Mutating a nanobody against the Diptera protein CSON005956

The site on CSON005956, a protein from Diptera, poses a problem of mixed chemistry. Its strands and loops present valine, leucine and isoleucine side chains next to glutamine, serine and acidic residues. A binder has to cover the hydrophobic patches while giving the neighboring polar groups either a partner or access to water.

The target sequence, possibly one domain of the protein: MTLARNVTALSGKSAYLSCRVINLGNKTVSFVRHRDLHILTVGTYTYTSDQRFTATYHRDINEWTLQIKWAQKRDAGAYECQISTQPVKSFSIDLNIVGKLHIKQKKISSSNFYLVEY

The starting nanobody: QVQLVETGGGSVQAGDSLTLSCAASERISSLSAMGWYRQVPGKEREPVAALNINTGKTNYADSVEGRFTISRDNAKNTMYLRMSSLKPEDTAVYYCAALLLTSSGKVYKYWGQGTQVTVSS

All structures and effects on binding here are a model's predictions, presumably reasonable guesses, and none has been measured. Residues are numbered sequentially along each chain, without an antibody numbering scheme. Each step mutates the parent sequence, meaning the best design so far, and is compared with it.

1. G35V is computed to be strongly unfavorable. In the parent, Gly35 at the end of CDR1 only grazes the target's Leu37, and with valine the model cannot place the nanobody reliably. A branched side chain may not fit where glycine has only a hydrogen.

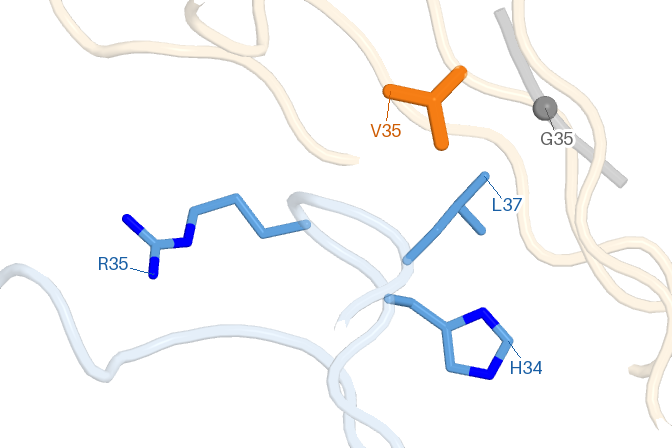
G35V near target His34, Arg35 and Leu37, with the old side chain gray, the new one orange and target residues blue. Only one of the repeated predictions is pictured each time, with dashes for its possible hydrogen bonds; some don't hold up in repeat predictions, and the text doesn't count them.

2. With S32L, predicted affinity falls sharply. Ser32 in CDR1 hydrogen-bonds to the target's Gln82 and rests against its Val88. Leucine might seem a natural partner for valine, but it adds bulk and removes the hydroxyl, and the variant has no dependable binding mode.

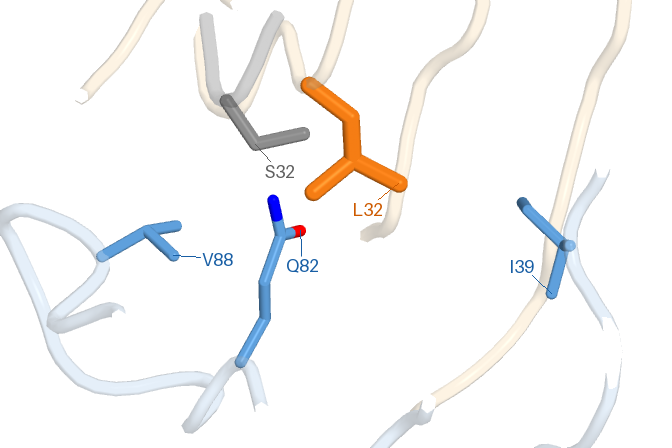
S32L with target Ile39, Gln82 and Val88.

3. L101I scores far below the parent. Leu101 in CDR3 lies across target Gln82, Ile83, Ser84 and Val88, whereas the isoleucine variant's placement is uncertain. The two residues are isomers, so shape is the likely issue: isoleucine branches closer to the backbone.

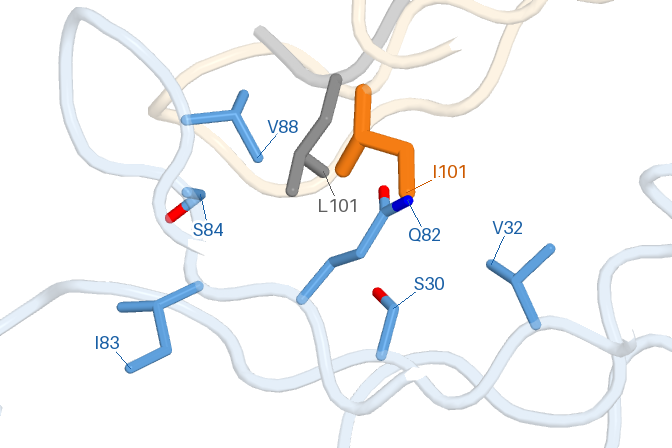
L101I with target Gln82, Ile83, Ser84 and Val88.

4. S32M/L99M makes a much poorer predicted binder, with no trustworthy model of the complex. It removes the Ser32 hydroxyl that bonds to target Gln82 and replaces Leu99, the CDR3 residue covering target Val32 and Ile39. Step 2 makes position 32 a suspect, but the two effects cannot be separated.

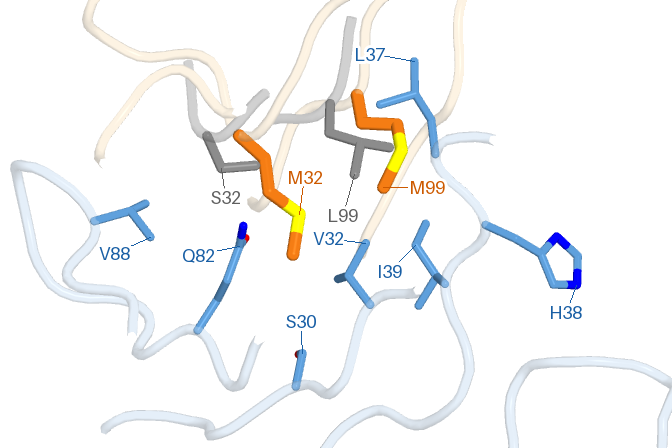
S32M/L99M with target Val32, Ile39, Gln82 and Val88.

5. V107A lowers predicted affinity and leaves the binding mode in doubt. Val107 in CDR3 makes a hydrophobic contact with the target's Ile39. Alanine is probably too short to maintain it.

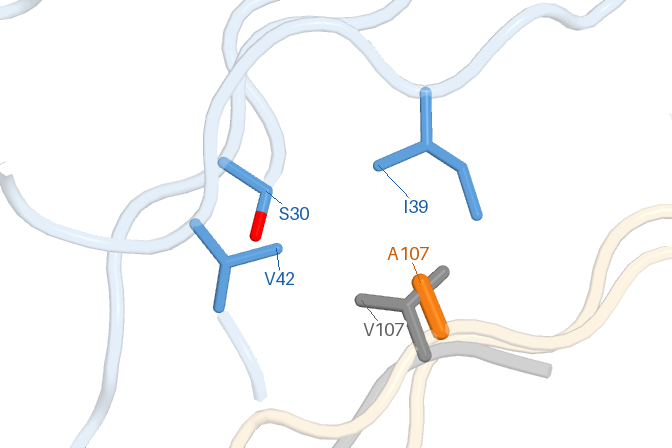
V107A with target Ser30, Ile39 and Val42.

6. K57W is computed to be highly unfavorable. Lys57 in CDR2 lies against target Ser92, hydrogen-bonds to it and forms a salt bridge with Asp94. Tryptophan puts a large, uncharged ring in this polar setting, which may be why no convincing complex emerges.

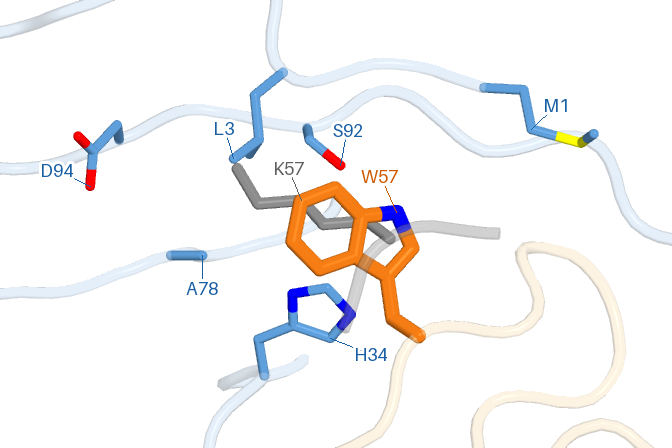
K57W with target His34, Ser92 and Asp94.

7. With N54Q, predicted affinity rises sharply, and the variant becomes the parent. Asn54 in CDR2 touches target Val88 and hydrogen-bonds to its backbone. Gln54, longer by a methylene, keeps the packing but loses the bond. These contacts do not explain the gain, though they suggest that the bond is dispensable.

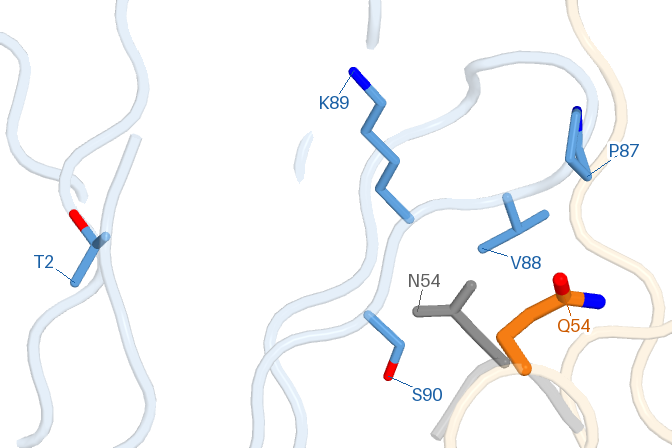
N54Q with target Pro87, Val88, Lys89 and Ser90.

8. S32T scores far below the new parent, and its position on the target is unresolved. Threonine retains the hydroxyl with which Ser32 bonds to target Gln82 and adds only a methyl group. This suggests that there is very little room here, beside the target's Val88.

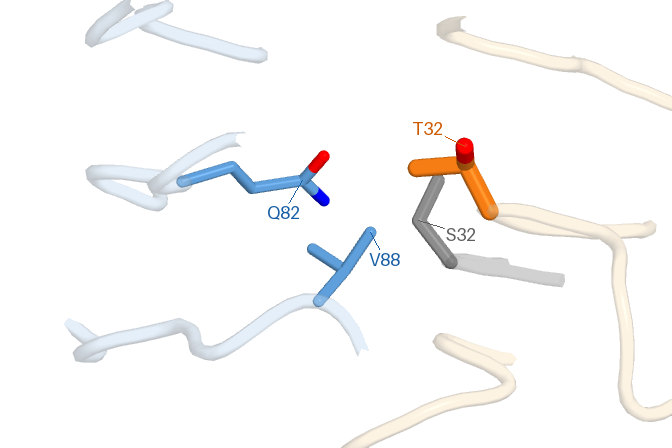
S32T with target Gln82 and Val88.

9. S104G is computed to be unfavorable. Serine and glycine at this CDR3 position both just brush target Thr28, so the contacts offer no explanation. Glycine may make the loop more flexible and so costlier to order on binding.

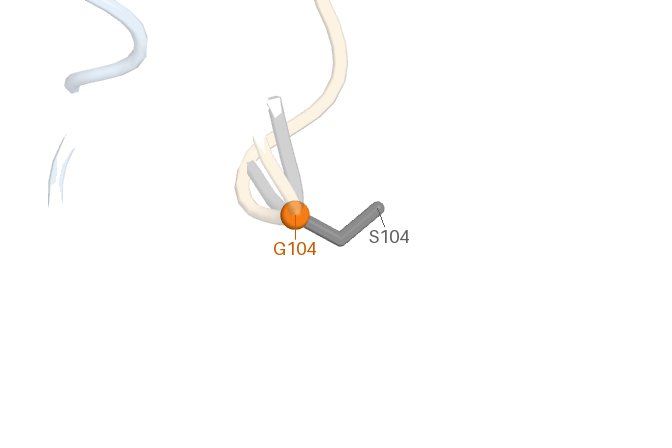
S104G, with no target residue close enough to be drawn.

10. L101H gives a better predicted binder and is carried forward. Like leucine, His101 lies against target Gln82 and Val88. It gives up the packing with Ile83 and Ser84, but gains a hydrogen bond to Gln82 and a backbone hydrogen bond with Gln86. Elsewhere, the binder's Ser32 loses its bond to Gln82, and its Lys109 loses one to the backbone of target Leu37. A flat ring that can both pack and hydrogen-bond plausibly suits this half-polar patch.

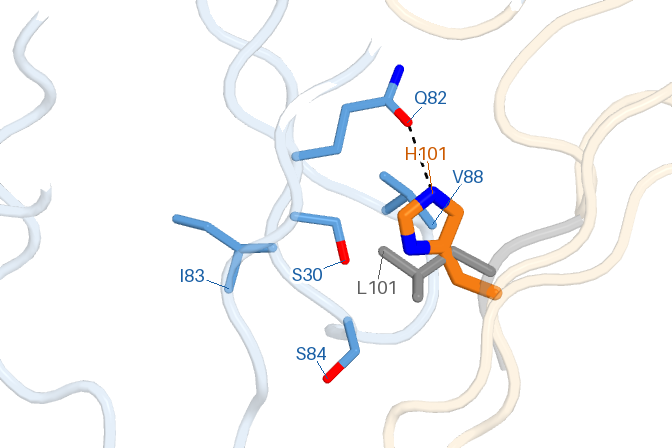
L101H with target Gln82, Ile83, Ser84 and Val88.

11. A97F causes a steep fall in predicted affinity. Ala97, at the base of CDR3, is only just within reach of target Leu37. Phenylalanine might be expected to fill out that contact, yet the model finds no reliable arrangement. The ring may crowd either the target or the nanobody itself.

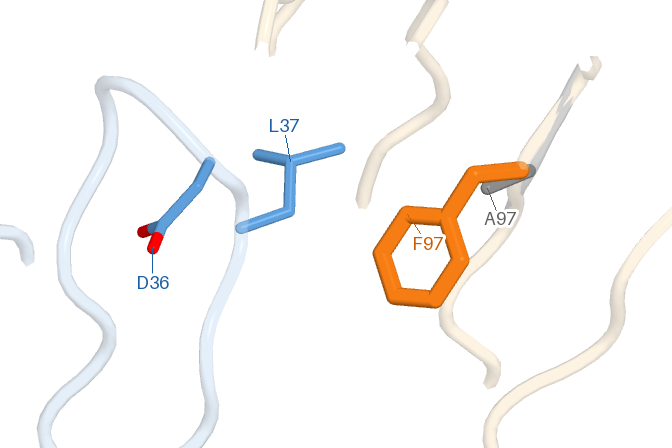
A97F with target Asp36 and Leu37.

12. S32I makes a far poorer predicted binder, whose placement is uncertain. In the current parent, Ser32 touches target Val88 without bonding to Gln82, so a lost hydrogen bond is an unlikely explanation. Excess size would account for leucine, threonine and isoleucine alike.

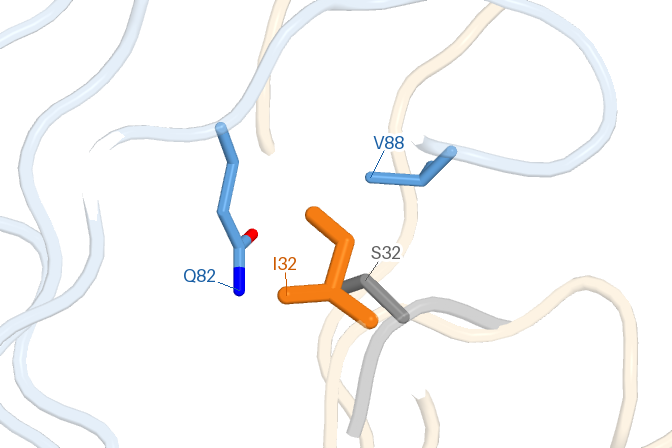
S32I with target Gln82 and Val88.

13. S32H/K109I scores far below the parent and yields no credible complex. Histidine again enlarges position 32 beside target Val88. In CDR3, Lys109 lies along target Leu37 and donates a hydrogen bond to the backbone of Asp36, which an isoleucine side chain cannot do. Either mutation could be responsible.

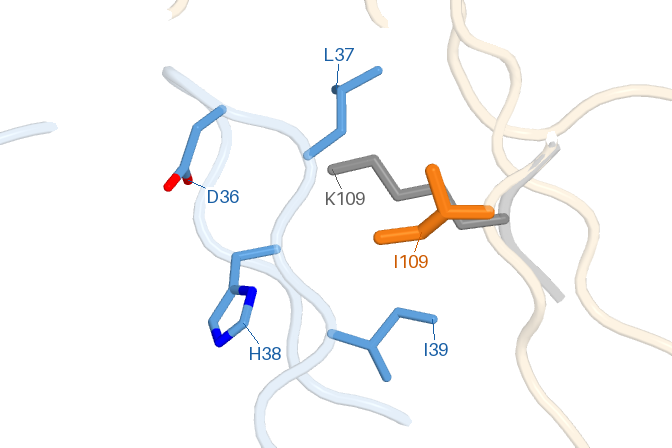
K109I, with the variant laid onto the earlier design's pose, near target Asp36, Leu37, His38 and Ile39.

14. S29T/K57R leaves predicted affinity essentially unchanged, and the parent stays. Position 29 in CDR1 makes no lasting target contact in either form. Lys57 by now packs against target His34 and Ser92, makes a backbone hydrogen bond with His34 and pairs with Asp94. Arg57 keeps the salt bridge and the His34 packing, and hydrogen-bonds to Ser92 instead. Together with step 6, this suggests that a long, positively charged side chain is what matters.

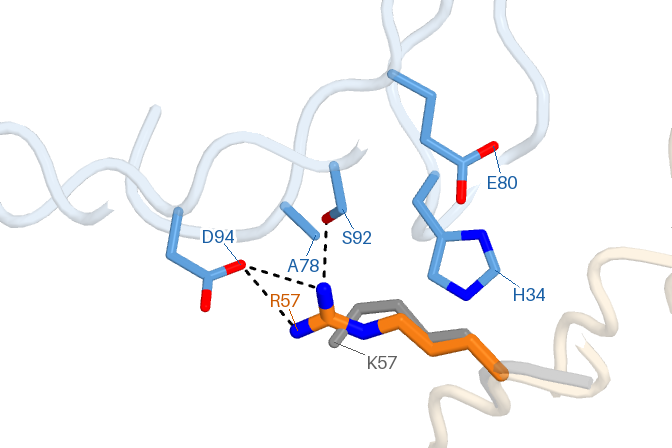
K57R with target His34, Ser92 and Asp94.

15. V107P/Y108Q is computed to be favorable, and both mutations join the parent sequence. Val107 by now touches target Ile39 and Val42, and Pro107 keeps these contacts while also reaching Ser30. Position 108 only skims Ile39 as either tyrosine or glutamine. The binder's Ser32 regains its bond to Gln82, Thr55 settles against target Ser90, and Lys106 meets Val42. Proline may hold CDR3 in a helpful shape while supplying the nonpolar surface that alanine lacks, but neither mutation is tested alone.

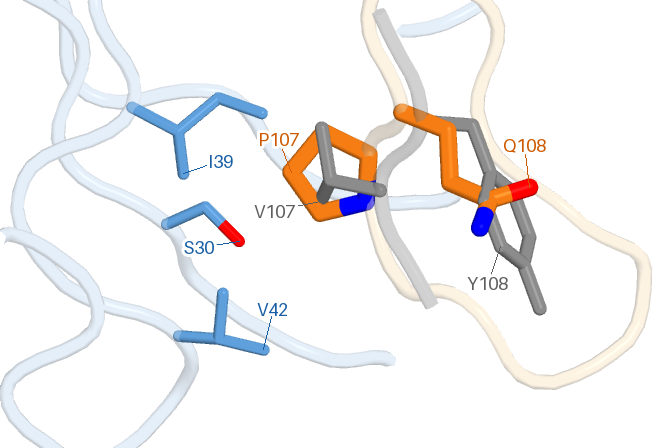
V107P/Y108Q with target Ser30, Ile39 and Val42.

16. With N59I/H101W, predicted affinity falls a long way. In CDR2, Ile59 adds target His34 to the Arg35 contact made by asparagine. Trp101 keeps the Gln82 hydrogen bond and the packing on Gln82 and Val88, and extends to Ser30 and Ser84. However, the binder's Pro107 loses Ser30, Lys106 loses Val42, and Lys57 trades its backbone bond with His34 for a bond to Ser92. The larger residues may displace their neighbors, though the blame cannot be assigned to either one.

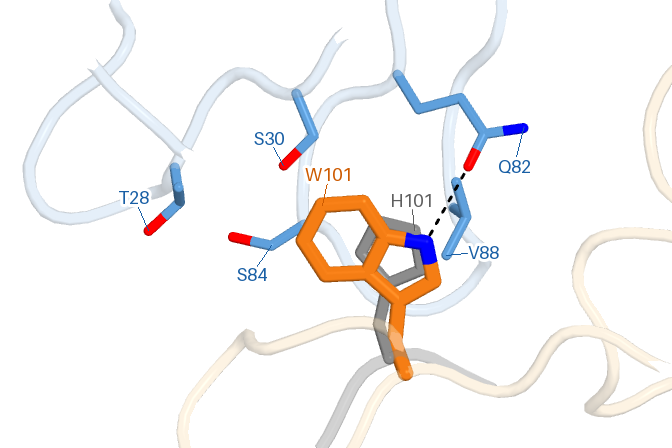
H101W with target Ser30, Gln82, Ser84 and Val88.

17. L99T scores below the parent. Leu99 spans target Val32, Leu37 and Ile39, whereas the shorter, more polar threonine hardly reaches even Leu37. The binder's Ala50 picks up target Arg35, but Ser32 loses its bond to Gln82 and His101 its packing on that residue. Uncovering the hydrophobic patch probably loosens the surrounding contacts too.

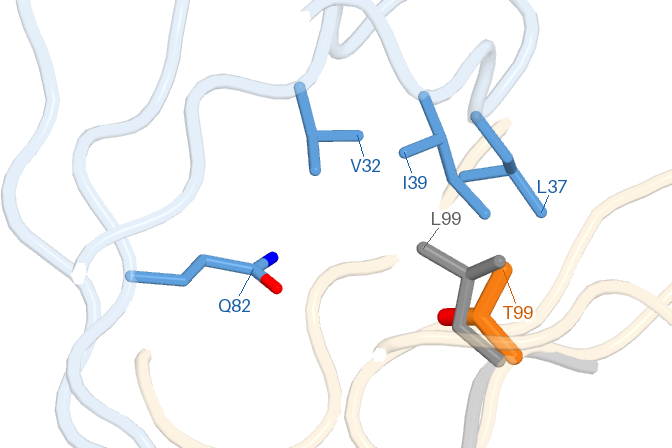
L99T with target Val32, Leu37, Ile39 and Gln82.

18. G105T is a poorer predicted binder. Gly105 in CDR3 passes close to target Thr28, Ser30 and Ser84, while Thr105 retains only a faint contact with Ser84. Such light contacts explain little, but the loop may need a backbone conformation that is easier for glycine.

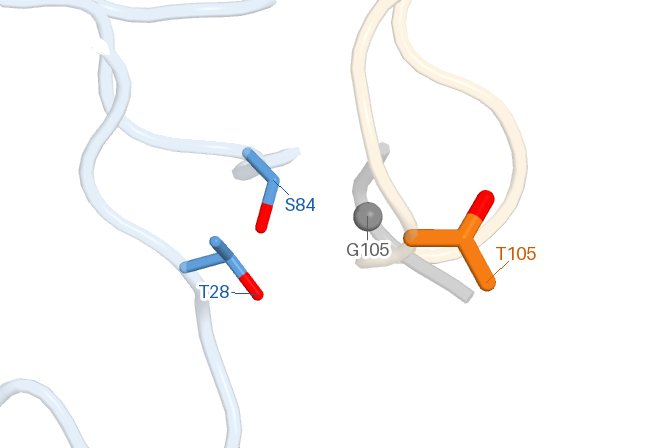
G105T with target Thr28 and Ser84.

The best design is the one from step 15, carrying N54Q/L101H/V107P/Y108Q. It is a far better predicted binder than the starting nanobody, and its interface is modelled with confidence.

Its sequence: QVQLVETGGGSVQAGDSLTLSCAASERISSLSAMGWYRQVPGKEREPVAALNIQTGKTNYADSVEGRFTISRDNAKNTMYLRMSSLKPEDTAVYYCAALLHTSSGKPQKYWGQGTQVTVSS

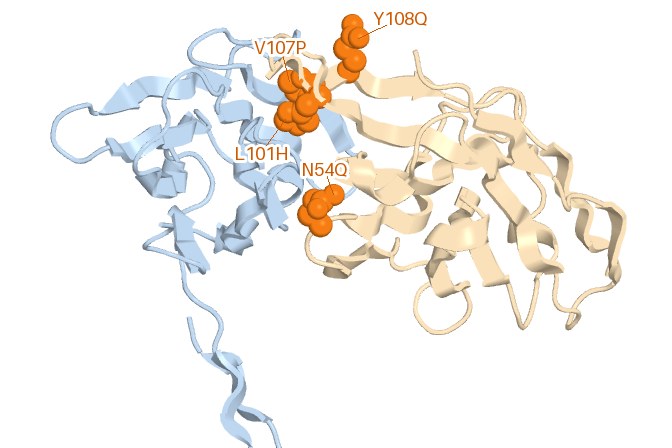
The whole final complex, with the target pale blue, the binder pale orange and the side chains that differ from the start as orange spheres.

Against this target, the predictions favor nonpolar cover from CDR3: Leu99 over the target's Val32, Leu37 and Ile39, and Pro107, introduced together with Gln108, against its Ile39 and Val42. At the target's Gln82 and Val88, they favor side chains that both pack and hydrogen-bond, namely His101 and the small Ser32, with Gln54 also resting on Val88. Binder position 57 appears to need lysine or arginine to pair with target Asp94. The untested Asn52 bonds to target Glu80 and Ser90, while framework Tyr37 and CDR3 Lys109 bond to the backbone of target Asp36.

The predictions argue against enlarging the binder's Ser32, Gly35, Ala97 or Gly105, shortening its side chains at 99 or 107, and placing tryptophan at 57, isoleucine at 101 or glycine at 104. Overall, they favor a close fit with well-placed polar groups over added hydrophobic bulk.